Designing a minibinder against a putative autotransporter adhesin

The target is a putative auto-transporter adhesin head GIN domain-containing protein from Sphingobacteriaceae, possibly a single domain of it. The site is a stretch of beta strands bordered by loops and helices, and the binder is a three-helix protein of 71 residues.

Target sequence: MKNSIKNLFVAALTIVALSSATTSASATENNVSYTALTQVKNITKIAVSGNVKLILIQDEKESIEVFDKYYEHNALVQQQGTELRISSFSKDVLTIIAHVNNISSIEASNTSSVATAGKFNLLDLKVVLRDSASASINANTVNLITTINDGTNLNLEGTTENHVAVLGNEAKLKMDEFASENANISIARTADYARNLSRYEDLKIDLLEKLF

Starting binder: DSEIYERLMYLVERAKEEPISRSRLEFLAEDILYMYENADEGYGFDEDEIPDAKAKLKEAYEIVQRLIAAQ

The binder's second helix lies across the strands near the target's Arg85. Its first helix meets the target's Glu72 to Leu76, and its third reaches the target's Tyr200 and Leu207. All structures and binding effects here are computed, not measured.

The first variant puts leucine in place of Arg7, which rests against the target's Glu72 and Leu76 from the first helix. Due to this mutation, the predicted interaction is undermined, and the starting design stays. Leu7 touches the target's Asn74 instead, the binder shifts, and hydrogen bonds to the target's Asn74 and Asn110 disappear. A long, positive side chain probably suits the acidic Glu72 better.

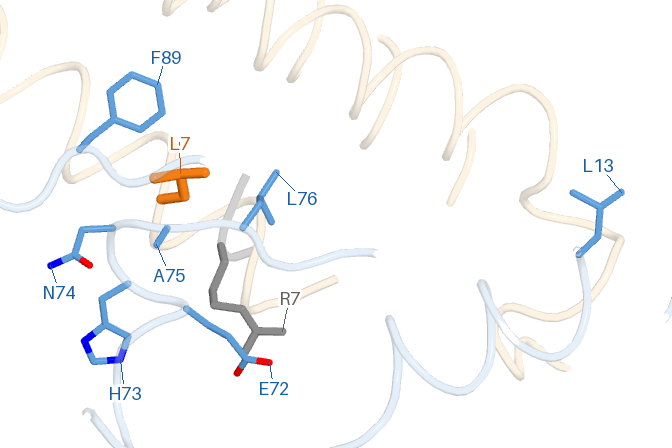
Leucine (orange) in place of the binder's Arg7 (gray), with target residues including Glu72, Asn74 and Leu76 in blue. Each close-up shows one of several predicted models, with close polar atoms joined by dashes; the text counts only contacts that most of the models share.

Histidine goes in place of Glu6, a first-helix residue with no steady target contact. Following this mutation, the modelled complex shows essentially unchanged binding, and glutamate stays. Histidine does not engage the target either, which likely explains the indifference.

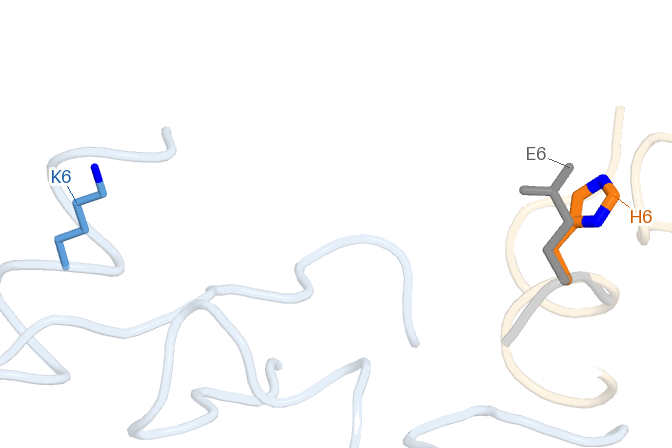
Histidine in place of Glu6, with the target's Lys6.

Aspartate goes in place of Pro19, which sits clear of the target in the loop after the first helix. The mutation appears beneficial to predicted binding and is carried forward. Asp19 makes no lasting contact either, so the contacts do not explain the gain.

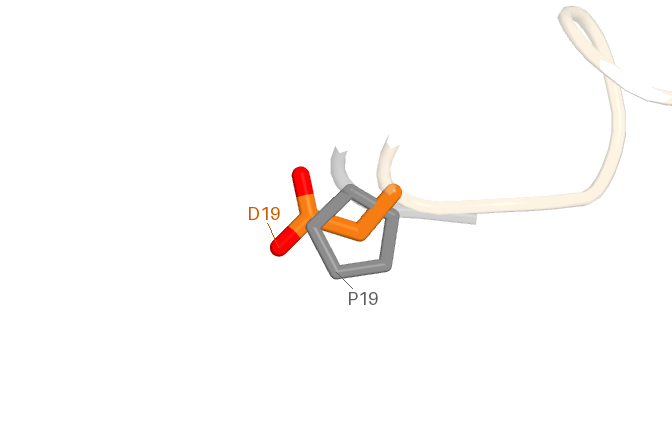
Aspartate in place of Pro19, with no target residue close enough to draw.

Glutamine goes in place of Glu30, which forms salt bridges from the second helix to the target's Arg85 and Arg199 and leans on its Tyr200. The predicted interaction loses strength against the best design so far, so glutamate stays. Gln30 manages only a hydrogen bond to Arg85, and the binder shifts, drawing its Leu33 off the target's Leu203 and Leu207. Since glutamine is similar in size, the missing charge is the likely cause.

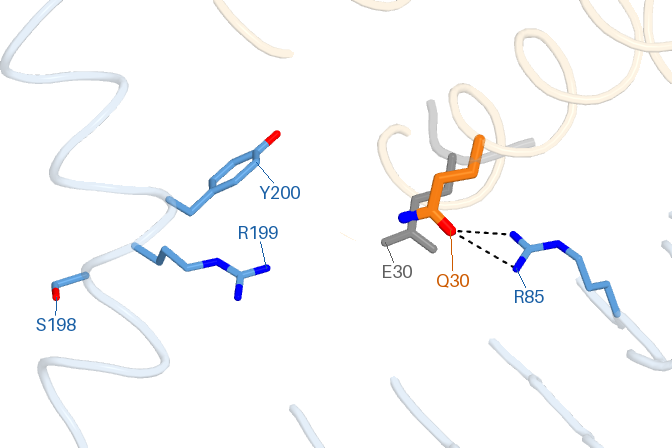
Glutamine in place of Glu30, with the target's Arg85, Arg199 and Tyr200.

Tyrosine goes in place of Arg14, which hydrogen-bonds from the first helix to the target's Asn74 and His73 backbone. Due to this mutation, the modelled interaction is severely undermined, and the variant is dropped. Tyr14 lies against the target's Phe89 and bonds to its backbone, while the binder shifts and its Ser21 and Ser23 release the target's Asn110. The rigid ring apparently cannot reproduce arginine's reach and hydrogen bonding.

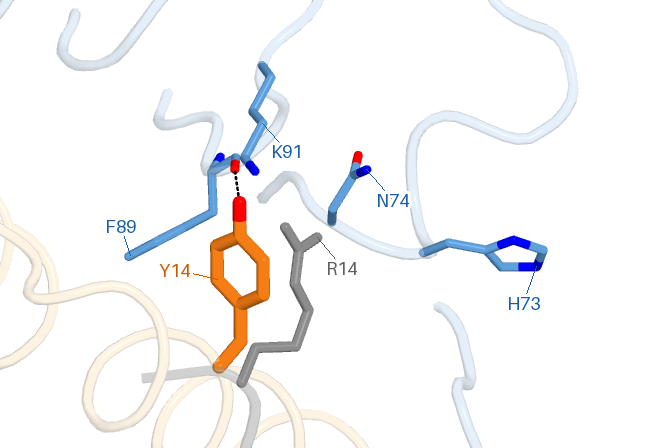
Tyrosine in place of Arg14, with the target's His73, Asn74 and Phe89.

The next variant has methionine in place of Arg24 and proline in place of Ala39. Arg24, on the second helix, touches the target's Gly50, Phe89 and Asn110, while Ala39 is in a loop without steady contact. Following these mutations, the complex shows improved predicted binding, and both are carried forward. Met24 keeps those neighbours and adds the target's Ser49, the binder's Leu28 reaches Phe89, and Pro39 stays off the target. A nonpolar chain may suit the Phe89 surface better, though neither mutation is tested alone.

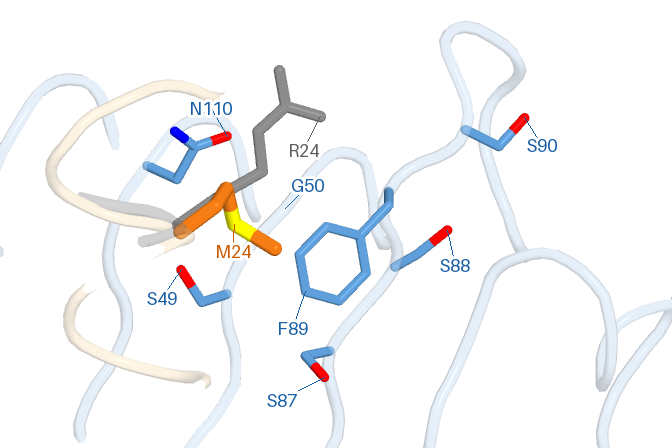
Methionine in place of Arg24, with the target's Ser49, Gly50, Phe89 and Asn110.

Valine goes in place of Ile4, which touches the target's Leu76 and Gln78 from the first helix. The mutation appears inconsequential for predicted binding and is not kept. Val4 reaches only Gln78, suggesting that this contact with Leu76 contributes little.

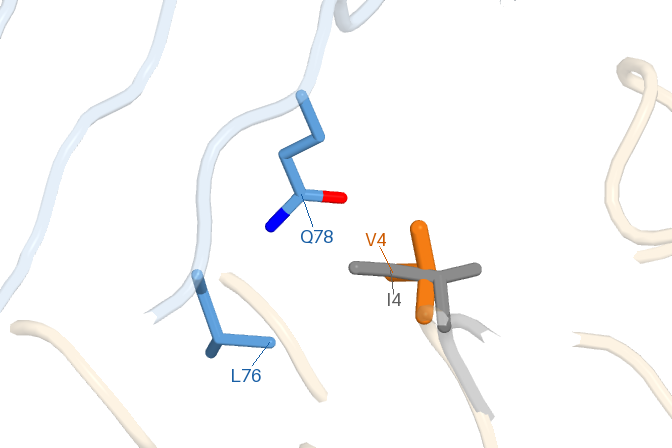
Valine in place of Ile4, with the target's Leu76 and Gln78 and the old binder overlaid on the new pose.

Valine goes in place of Leu11, which sits against the target's Leu76 and Phe89 further along that helix. The modelled interaction roughly keeps the strength of the best design so far, and leucine stays. The shorter Val11 retains only Phe89, which seems to be enough.

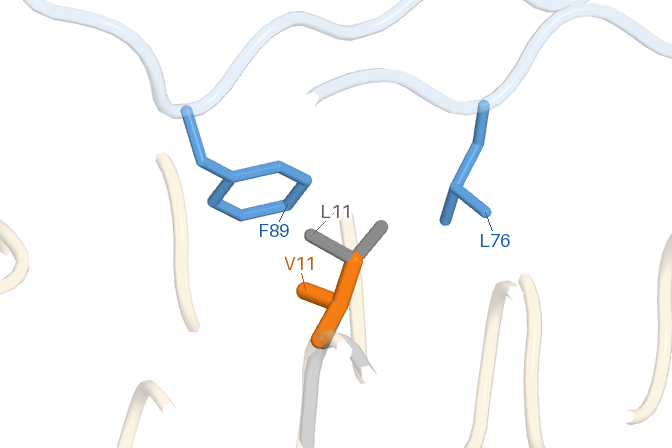
Valine in place of Leu11, with the target's Leu76 and Phe89 and the old binder overlaid on the new pose.

Phenylalanine goes in place of Ile20, a loop residue touching the target's Phe89, and tryptophan in place of Gln65, which hydrogen-bonds from the third helix to the target's Tyr200. The predicted interaction is largely undisturbed by the pair, and neither is kept. In a shifted pose, Phe20 still meets Phe89, while Trp65 finds no steady partner. The bond to Tyr200 looks dispensable, although the mutations could offset each other.

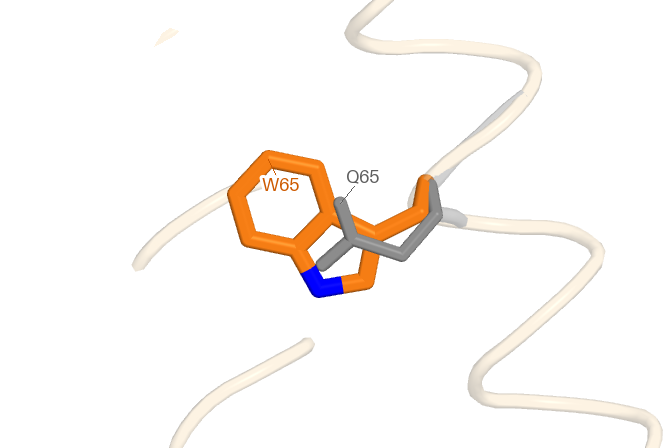
Tryptophan in place of Gln65, with the old binder overlaid on the new pose and no target residue close enough to draw.

Methionine goes in place of Ile4, beside the target's Leu76 and Gln78, and phenylalanine in place of Tyr36, which grazes the target's Leu211 from the second helix. Following these mutations, computed binding is about unchanged, and neither is adopted. The binder shifts, Met4 touches only Gln78, and Phe36 makes no steady contact. Both positions seem peripheral.

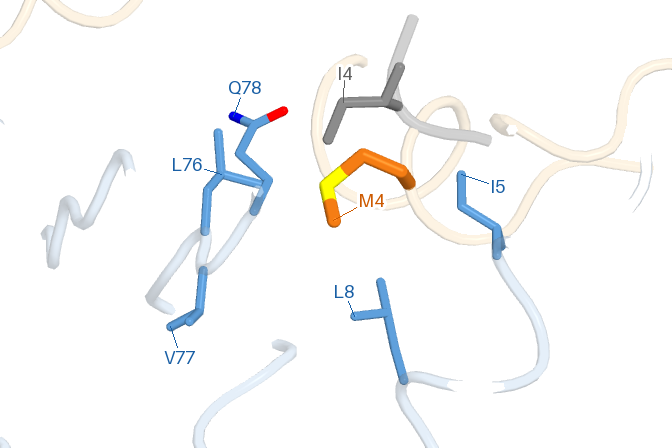
Methionine in place of Ile4, with the target's Leu76, Val77 and Gln78.

Phenylalanine goes in place of Leu11, the neighbour of the target's Leu76 and Phe89. It appears inconsequential for modelled binding, and leucine stays. The binder shifts, and the ring trades Leu76 for the target's His73, Asn74 and Ala75 while keeping Phe89. Valine, leucine and phenylalanine all reach Phe89, which may be why they fare alike.

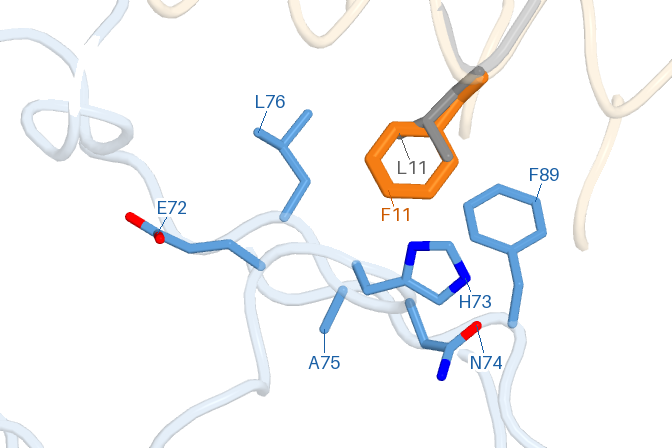
Phenylalanine in place of Leu11, with the target's Glu72 to Leu76 and Phe89 and the old binder overlaid on the new pose.

Leucine goes in place of Ser21 and threonine in place of Ser23, both of which hydrogen-bond to the target's Asn110 from around the start of the second helix. The predicted interaction loses a great deal of strength against the best design so far, and both serines stay. The variant cannot be placed reliably on the target, so its contacts are unknown. Added bulk may crowd this corner, but either mutation could be responsible.

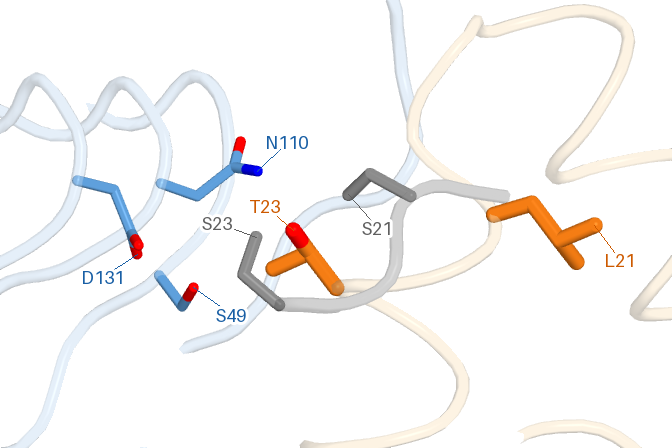
Leucine and threonine in place of Ser21 and Ser23, overlaid on the earlier pose, with the target's Ser49, Asn110 and Asp131.

Threonine goes in place of Tyr34, a second-helix residue that lies on the target's Gln80 and hydrogen-bonds to its Gly81 backbone. Due to this mutation, the computed interaction is greatly undermined, and tyrosine stays. Thr34 still touches Gln80 but loses the backbone bond. It is probably too short to put its hydroxyl where tyrosine does, or to cover as much surface.

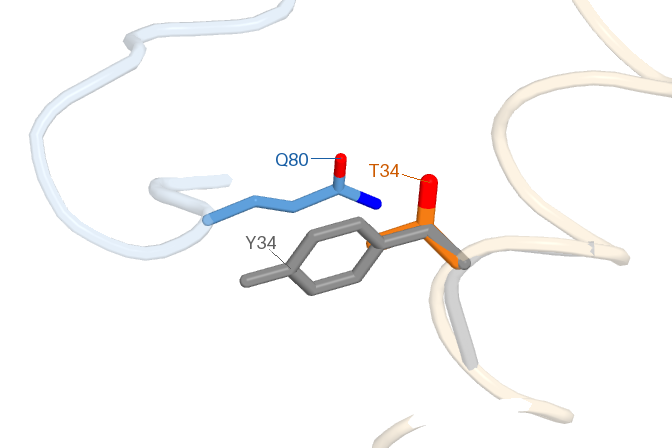
Threonine in place of Tyr34, with the target's Gln80 and the old binder overlaid on the new pose.

Glycine goes in place of Ser21, which bonds to the target's Asn110, and alanine returns in place of Pro39, which has no steady contact. Following these mutations, the complex shows much the same predicted binding, and neither is kept. Neither new residue engages the target, but the binder's Ser23 switches from Asn110 to the target's Arg130 and Asp131, perhaps compensating. The result hints that Met24 matters more than Pro39 in their shared gain.

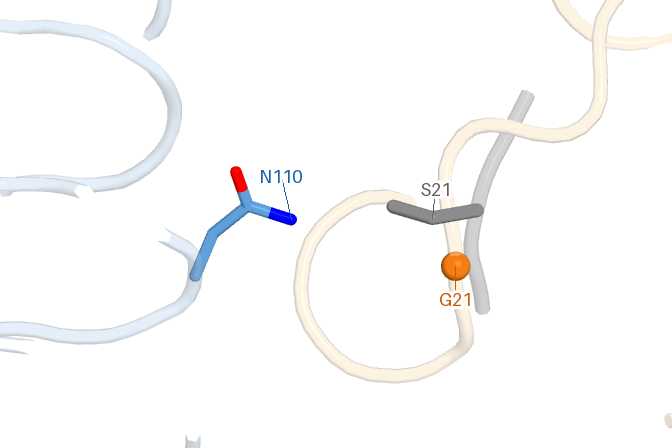
Glycine in place of Ser21, with the target's Asn110.

Leucine goes in place of Met24, which nestles among the target's Ser49, Gly50, Phe89 and Asn110, and phenylalanine in place of Glu41, a loop residue brushing the target's Gly81. The pair appears inconsequential for predicted binding and is not adopted. Leu24 keeps methionine's partners and adds the target's Ser88, while Phe41 has no steady contact. Either nonpolar chain seems to serve at position 24.

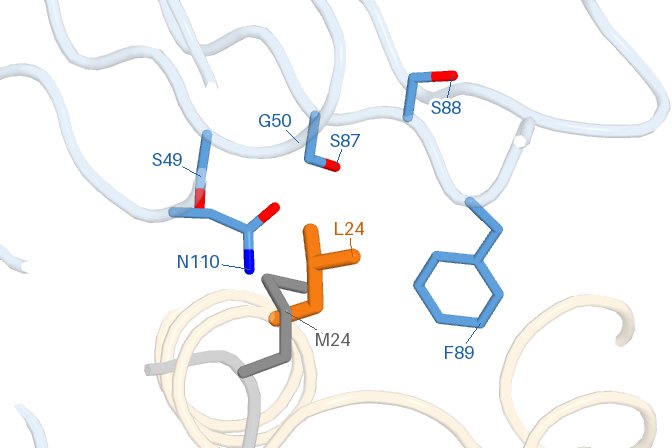
Leucine in place of Met24, with the target's Ser49, Gly50, Ser88, Phe89 and Asn110.

Isoleucine goes in place of Arg14, which bonds to the target's His73 and Asn74, and leucine in place of Phe27. From the second helix, Phe27 covers the target's strands at Ala47 to Ser49 and Arg85 to Ser87, with a backbone hydrogen bond to Arg85. The modelled interaction loses much strength against the best design so far, and the variant is dropped. No reliable pose emerges. Losing arginine's hydrogen bonds, the broad ring or both could account for this.

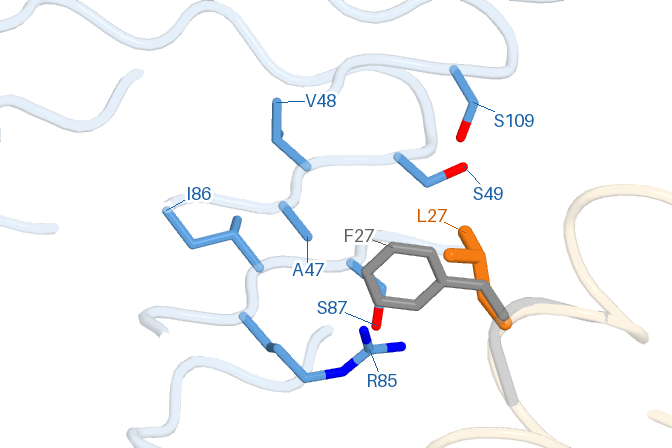
Leucine in place of Phe27, overlaid on the earlier pose, with the target's Ala47 to Ser49 and Arg85 to Ser87.

The best design overall carries aspartate in place of Pro19, methionine in place of Arg24 and proline in place of Ala39. It is predicted to bind far better than the start, with a confidently modelled interface.

Final binder: DSEIYERLMYLVERAKEEDISRSMLEFLAEDILYMYENPDEGYGFDEDEIPDAKAKLKEAYEIVQRLIAAQ

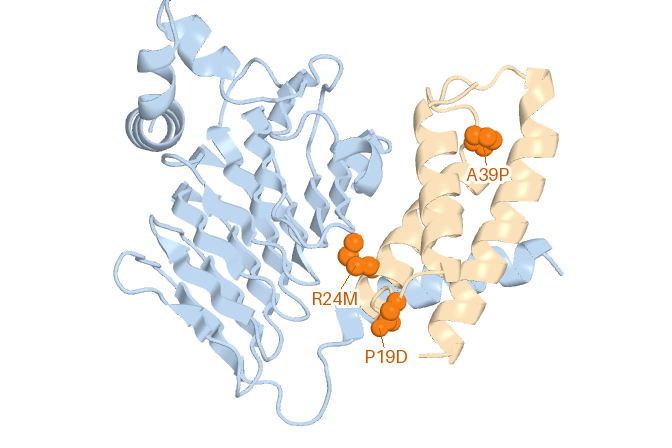
The final complex, with the target pale blue, the binder pale orange and side chains that differ from the start as orange spheres.

The predictions favor a binder whose second helix carries the interface, with a negative charge at position 30 facing the target's Arg85, a tyrosine at 34 reaching its Gly81, and methionine or leucine at 24 beside its Phe89. The binder's Phe27 spans the strands and its Asp31 also pairs with Arg85, though neither is probed alone. Around this core, the models prefer arginines at binder positions 7 and 14, aspartate over proline at 19, and probably small residues at 21 and 23, while 4 and 11 accept several nonpolar side chains. They argue against neutralizing the binder's Glu30, shortening Tyr34, swapping either arginine for a nonpolar or aromatic residue, or enlarging Ser21 and Ser23 together.